Acylphosphatase, the bacterial enzyme targeted here, offers a chemically mixed site where a helix lies beside β-strands. Nonpolar side chains sit among acids, amides, histidines and exposed backbone, so a nanobody must cover the greasy parts while compensating any polar group it takes away from water.

Target sequence: MKRVRLLISGKVQGVWYRQSTLNKAREVGVTGTVKNLDDGRVEAEIQGSEAQVQSMINWCHTGPEHARVDHIDVEDLHLAHNETSFLIMR

Starting nanobody: QVQLVESGGGSVQAGGSLRLSCAASGSISSLYIVGWFRQAPGKEREGVAALTTRRGRTYYADSVKGRFTVSLDNAKNTVYLQMNSLKPEDTALYYCAAAKLALYNKLEPKYYQYWGQGTQVTVSA

Structure prediction before any mutation:
Amino acid sequence: MKRVRLLISGKVQGVWYRQSTLNKAREVGVTGTVKNLDDGRVEAEIQGSEAQVQSMINWCHTGPEHARVDHIDVEDLHLAHNETSFLIMR
Amino acid sequence: QVQLVESGGGSVQAGGSLRLSCAASGSISSLYIVGWFRQAPGKEREGVAALTTRRGRTYYADSVKGRFTVSLDNAKNTVYLQMNSLKPEDTALYYCAAAKLALYNKLEPKYYQYWGQGTQVTVSA
Repeated sequence: MKRVRLLISGKVQGVWYRQSTLNKAREVGVTGTVKNLDDGRVEAEIQGSEAQVQSMINWCHTGPEHARVDHIDVEDLHLAHNETSFLIMR
Repeated sequence: QVQLVESGGGSVQAGGSLRLSCAASGSISSLYIVGWFRQAPGKEREGVAALTTRRGRTYYADSVKGRFTVSLDNAKNTVYLQMNSLKPEDTALYYCAAAKLALYNKLEPKYYQYWGQGTQVTVSA
């Protein structure tokens, strides 16, 4: 099990990005969170197997139809214990 | 669409140094990461060192930490691998590789999209 923070830059707010990420996270089977940052980026925390985490990162580079993803920073995090879902946060 | 060309390989005695170069045909700033990999005869390809192009973060295999240094010269569109205190166990074909997508495992060869043809490094006892 691995956990990462993604910092996603581009035209990624106001384009259904958070909800699409939630939908994809449930499809892949990862837990975590996604939220908009005040600086216009999207922050996601993703927990799953290494392969699941990489699959989510690959999807995040595409995002929903109207997003433009310019780059993604990846940071390792400590595991969250007892996390069972993927949530949109404020 | 990105071409990578390695150079700087050769033969050296144990304890010696070599510097490998990886020149890119496209802008390195369009890539997320550039990595160095190696494959010795009869072994699987393994990650050696990698550098993220925007943040300049570096990653090393445990076997080379303290001896190898990866660096980037944006003006020359080139990534270097400085190899010091070389050992016979470092003998391998060294590859430069790159990816446009962000990677969790920076040293996992299967996630890299573009590959050079390799340059031989031979370290004699």

Residues are numbered sequentially along each chain, not by an antibody scheme. All structures and binding changes here are computational predictions rather than observations.

The nanobody's CDR3 runs along the target's helix. Its Tyr104 rests against target Lys2, Val4, Glu50 and Val53, its Asn105 hydrogen-bonds to Glu50, and its Leu101 and Tyr111 lie on His61 and Gln54, respectively. From CDR2, Arg54 meets target His71 and Arg55 pairs with Asp73. Each design is compared with the template, the best sequence so far.

Q: Describe the predicted binding consequence of Y104W with Y111F.

A: A large decline. In the template, CDR3's Tyr104 fits against the target's Lys2, Val4, Glu50 and Val53, while Tyr111 leans on Gln54. The substitutions enlarge the first ring and strip the hydroxyl from the second, and no reliable binding pose emerges. A bulkier indole may fit the patch poorly, but the substitutions cannot be judged separately.

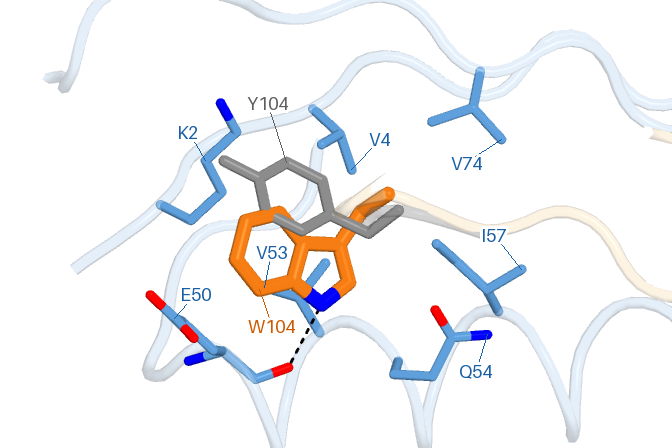
Y104W beside target Lys2, Val4, Glu50 and Val53, with the old side chain gray, the new one orange and target residues blue. The close-ups each come from a single predicted structure, whose polar contacts are dashed; the text counts only contacts that most of the models share.

Q: Is the L103A, K106S design predicted to bind less well than the template?

A: Yes, much weaker binding is predicted. Both CDR3 residues make only glancing contact in the template, Leu103 with target Gln54 and Val74, and Lys106 with Val74. Yet shortening both leaves the model unable to place the nanobody with confidence. Such light contacts do not explain the loss; these side chains may help shape the loop.

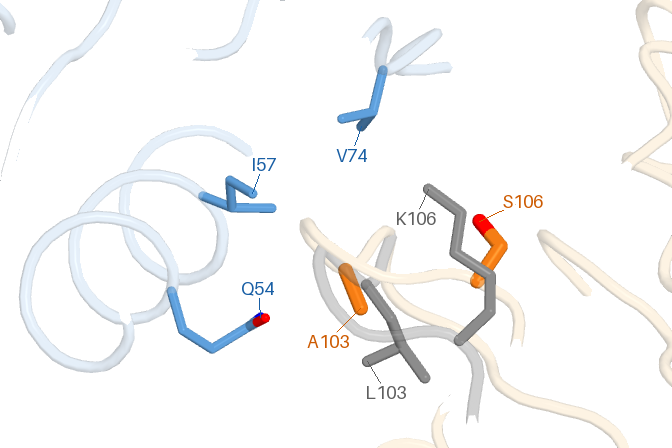
L103A and K106S near target Gln54, Ile57 and Val74.

Q: Imagine a nanobody that differs from the template only by R54H and L101F. How would its predicted affinity compare?

A: Its predicted affinity is roughly unchanged. In CDR2, His54 lies against target His71 as arginine did and adds a hydrogen bond. In CDR3, Phe101 keeps leucine's contact with target His61 and extends to Asn58. The additions bring no net benefit, suggesting either tolerant positions or offsetting effects. The template stays.

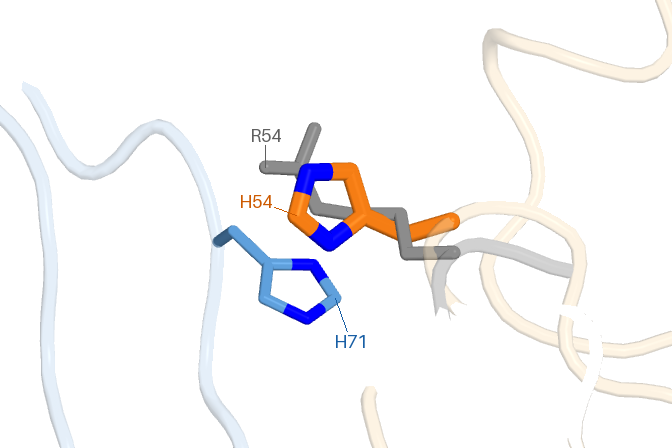
R54H beside target His71.

Q: What's the likely effect of K106G?

A: A predicted loss in binding. The nanobody's Lys106 brushes target Val74, whereas glycine makes no lasting contact. A new salt bridge from nanobody Arg57 to target Asp76 does not make up the difference. Glycine may loosen CDR3, and it removes a positive charge near an acidic strand.

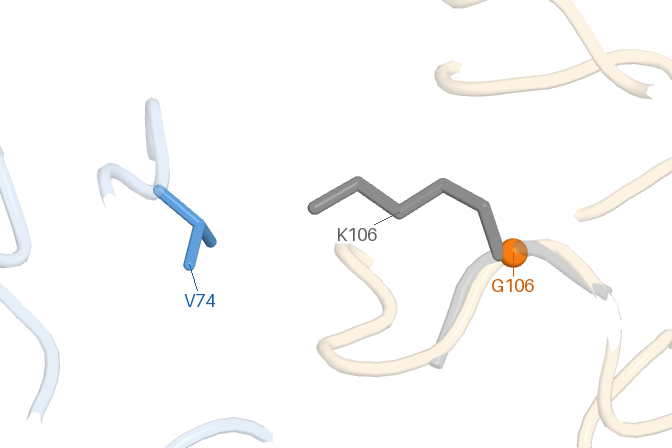
K106G near target Val74.

Q: Tell me if N105K is predicted to compromise binding.

A: Yes, predicted binding is severely compromised. CDR3's Asn105 sits against target Glu50 and hydrogen-bonds to it; with lysine, no dependable pose is found. Although lysine's charge complements glutamate, this lone substitution suggests that the short amide's geometry matters more than the opportunity for a salt bridge.

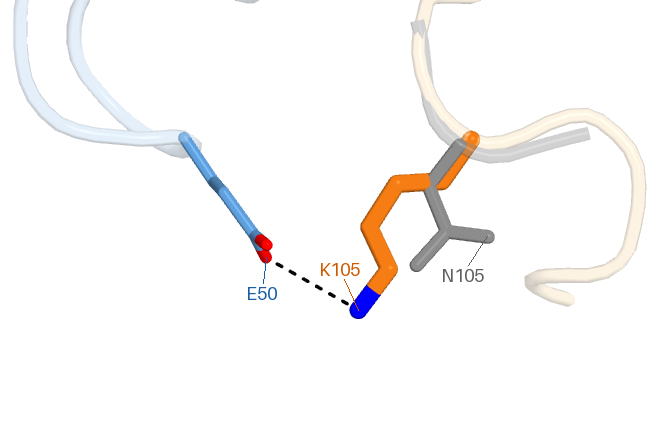
N105K beside target Glu50.

Q: Describe briefly the predicted binding consequence of K100T with Y104G.

A: A steep decline. The nanobody's Lys100 only grazes target His61, but Tyr104 covers the patch around Val4 and Val53 and forms a backbone hydrogen bond to Gln54. The new design has no convincing pose. Removing the ring and making the backbone more flexible is the plausible cause, though K100T may contribute.

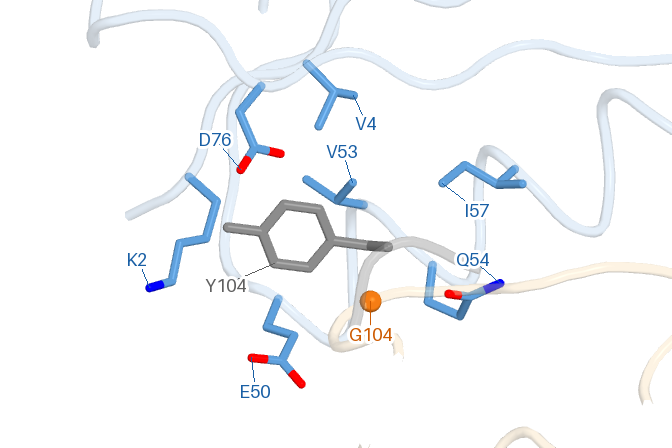
Y104G, laid onto the earlier design's pose, near target Lys2, Val4, Glu50 and Val53.

Q: Is the L103W design expected to bind less well than the template?

A: Yes, far weaker binding is predicted. The nanobody's Leu103 hardly touches target Gln54 and Val74, yet tryptophan alone is enough to leave the complex without a trustworthy pose. Light contact need not mean spare room: a broad, rigid ring may crowd the helix or distort CDR3.

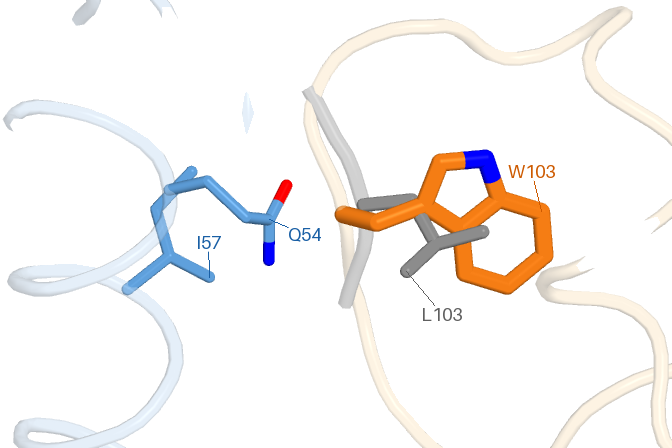
L103W near target Gln54 and Ile57.

Q: Imagine a nanobody that differs from the template only by L103F and Y104R. How would its predicted affinity compare?

A: Its predicted affinity is much lower. CDR3 trades Leu103's light touch on target Gln54 and Val74 for an aromatic ring, and Tyr104's flat face for a flexible cation. No pose is well supported. Arginine could in principle pair with target Glu50, but seems ill suited to the neighboring valines and Lys2. Either substitution could be responsible.

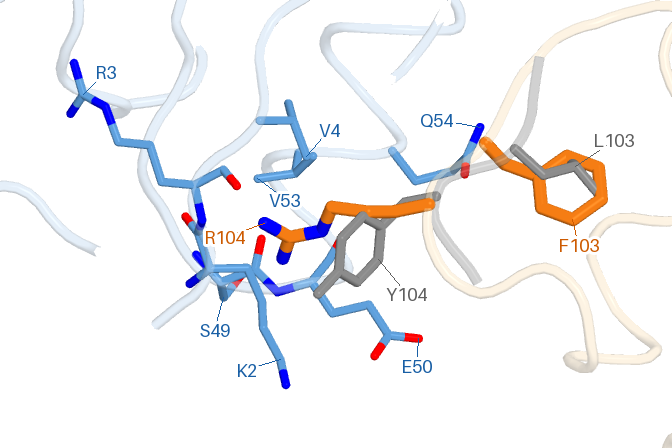
Y104R and L103F, laid onto the earlier design's pose, near target Lys2, Val4, Glu50, Val53 and Gln54.

Q: What's the likely effect of R55H with K106I?

A: A large predicted loss in binding. The template's Arg55 forms a salt bridge with target Asp73, and its Lys106 skims Val74. The model cannot settle on a pose for the new design. Both substitutions remove positive charge facing an acidic strand, which may matter, but their individual effects are unknown.

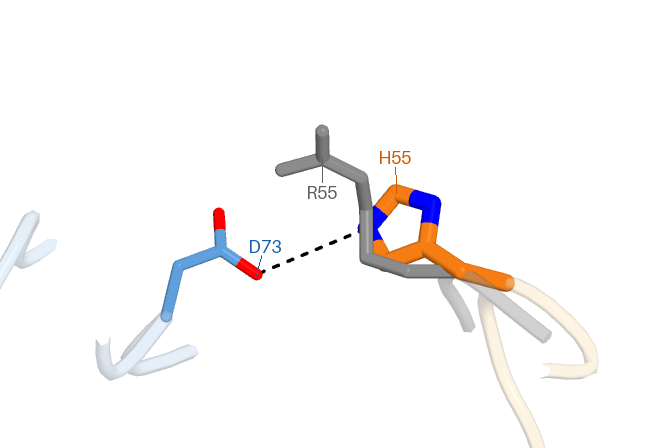
R55H beside target Asp73.

Q: Tell me if R54Y with A102S is predicted to compromise binding.

A: Yes, predicted binding is weakened. The nanobody's Tyr54 rests on target His71 as arginine did. Its Ser102 retains alanine's backbone hydrogen bonds to target Gln54 and His61, and trades nonpolar contact with Ile72 for hydrogen bonds to His61 and the Ile72 backbone. Meanwhile, target Glu50 loses its bond to nanobody Asn105 and engages Tyr111 instead. The new bonds may not repay the cost of burying a hydroxyl and rearranging the loop, although R54Y could share the blame.

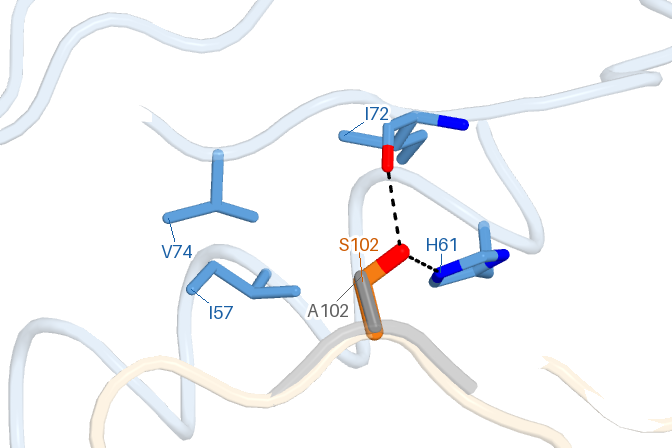
A102S among target Ile57, His61, Ile72 and Val74.

Q: Describe briefly the predicted binding consequence of Y32W with R55E.

A: An improvement. CDR1's Tyr32 scarcely reaches target Ile72 and Val74, whereas Trp32 hydrogen-bonds to the Ile72 backbone and lies against Val74. An indole suits an exposed strand edge, offering both an NH donor and a nonpolar face. CDR2's Glu55 gives up the salt bridge to target Asp73 and sits close to that like charge, but it hydrogen-bonds to His71, while nanobody Arg57 takes over the pairing with Asp73. Neither substitution can be credited alone. Both enter the template.

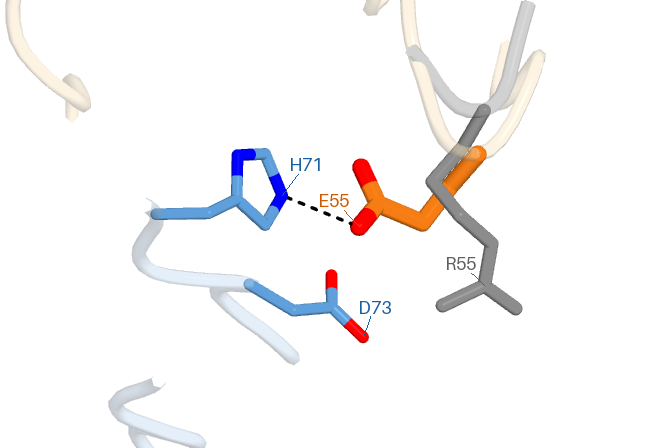
R55E beside target His71 and Asp73.

Q: Is the L101M, L103I design predicted to bind less well than this template?

A: No, better binding is predicted. The nanobody's Met101 lies on target His61 as leucine did. Its Ile103 only brushes Gln54, losing leucine's faint contacts with Ile57 and Val74. These contacts do not explain the gain. Flexible methionine might fit the histidine better, or β-branched isoleucine might steady CDR3 without adding bulk. Both are carried forward.

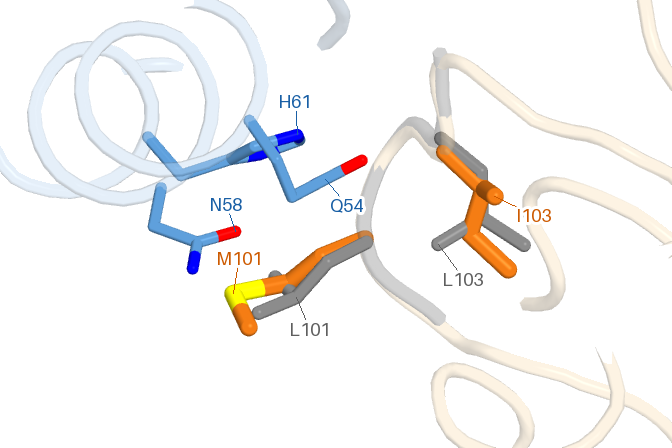
L101M and L103I near target Gln54, Asn58 and His61.

Q: Imagine a nanobody that differs from the template only by E55K and Y104W. How would its predicted affinity compare?

A: Its predicted affinity is far lower. The nanobody's Lys55 forms a salt bridge with target Asp73 but loses glutamate's contacts with His71. Its Trp104 keeps Lys2, Val4, Glu50 and the backbone bond to Gln54, and gains a hydrogen bond to Asp76, but loses Val53. Nanobody Met101 also reaches Asn58. Both designs containing Trp104 fare badly, suggesting that tyrosine fits better, though neither isolates that substitution.

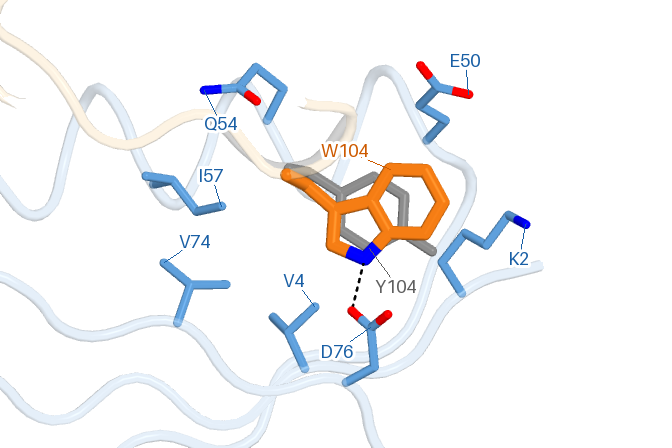
Y104W among target Lys2, Val4, Glu50, Gln54 and Asp76.

Q: What's the likely effect of A102E with Y104V?

A: A major predicted loss in binding. The template's Ala102 sits close against target His61, with its backbone bonded to the helix, and Tyr104 spans the patch around Val4 and Val53. No credible pose survives the substitutions. Glutamate may force a charge into tight, partly nonpolar surroundings, while valine is probably too short to replace the ring.

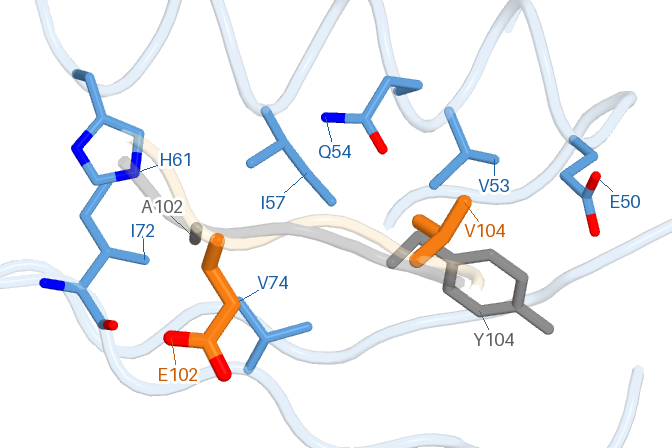
Y104V and A102E near target Glu50, Val53, Gln54, His61 and Ile72.

Q: Tell me if E55H with A102Y is predicted to compromise binding.

A: Yes, predicted binding is badly compromised. The nanobody's His55 makes no stable contact where glutamate engaged target His71 and Asp73. Its Tyr102 keeps the backbone bonds to Gln54 and His61 and reaches Ile57 and Val74. However, nanobody Trp32 loses its hold on Ile72 and Val74, and Arg57 loses Asp73. New contacts from nanobody Arg54, Met101 and Tyr104, to target His71, Asn58 and Asp76 respectively, do not compensate. The added ring may displace Trp32, though E55H could also loosen the grip on the strand.

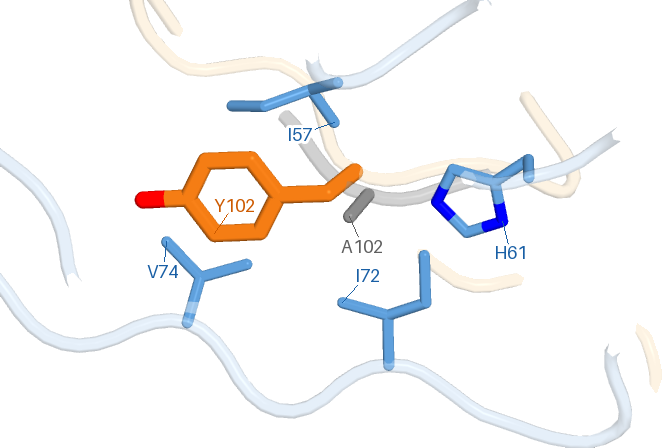
A102Y among target Ile57, His61, Ile72 and Val74.

Q: Describe the predicted binding consequence of K106R.

A: Improvement. CDR3's Lys106 only skirts target Val74 and Asp76, whereas Arg106 hydrogen-bonds to the Val74 backbone and forms a salt bridge with Asp76. The guanidinium group's reach and multiple donors plausibly let it serve both partners. Because it is the only substitution, the gain belongs to K106R, which joins the template.

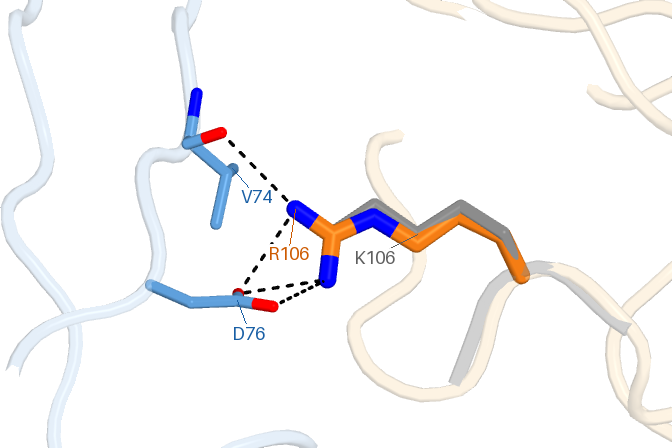
K106R beside target Val74 and Asp76.

The best design overall carries Y32W, R55E, L101M, L103I and K106R. It is predicted to bind far better than the starting nanobody, with a confidently modelled interface.

Final nanobody: QVQLVESGGGSVQAGGSLRLSCAASGSISSLWIVGWFRQAPGKEREGVAALTTREGRTYYADSVKGRFTVSLDNAKNTVYLQMNSLKPEDTALYYCAAAKMAIYNRLEPKYYQYWGQGTQVTVSA

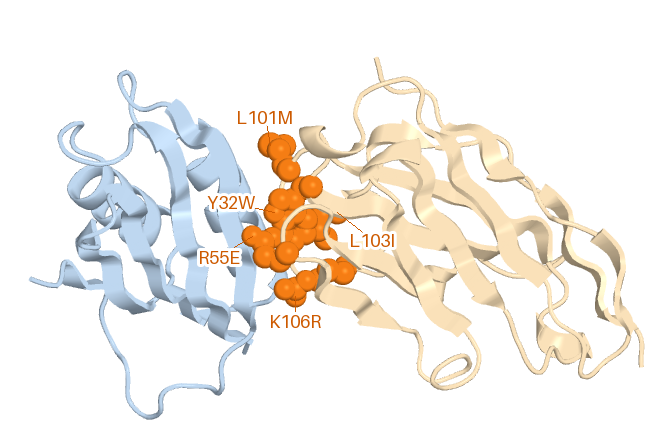
The whole final complex, with the target pale blue, the nanobody pale orange and side chains that differ from the start shown as orange spheres.

Against this target's helix, the predictions favor a closely fitted CDR3: tyrosine at 104 over target Lys2, Val4, Glu50 and Val53, a short amide at 105 for Glu50, and alanine at 102 with its backbone bonded to Gln54 and His61. Medium-sized nonpolar residues suit nanobody positions 101 and 103, while Tyr111 rests on target Gln54.

Along the target's strand, they favor side chains that engage the exposed backbone and the acids: nanobody Trp32 for Ile72 and Val74, Arg106 for Val74 and Asp76, and Arg57 for Asp73 and Glu75. Nanobody Arg54 and Glu55 attend to target His71, with the glutamate supported only in combination with Trp32.

The clearest things to avoid in the nanobody are tryptophan at 103, lysine at 105 and glycine at 106, each of which lowers predicted binding on its own. Paired substitutions also argue against replacing Tyr104, enlarging Ala102 or placing histidine at 55. An extra hydrogen bond or salt bridge appears to help only when the surrounding fit is preserved.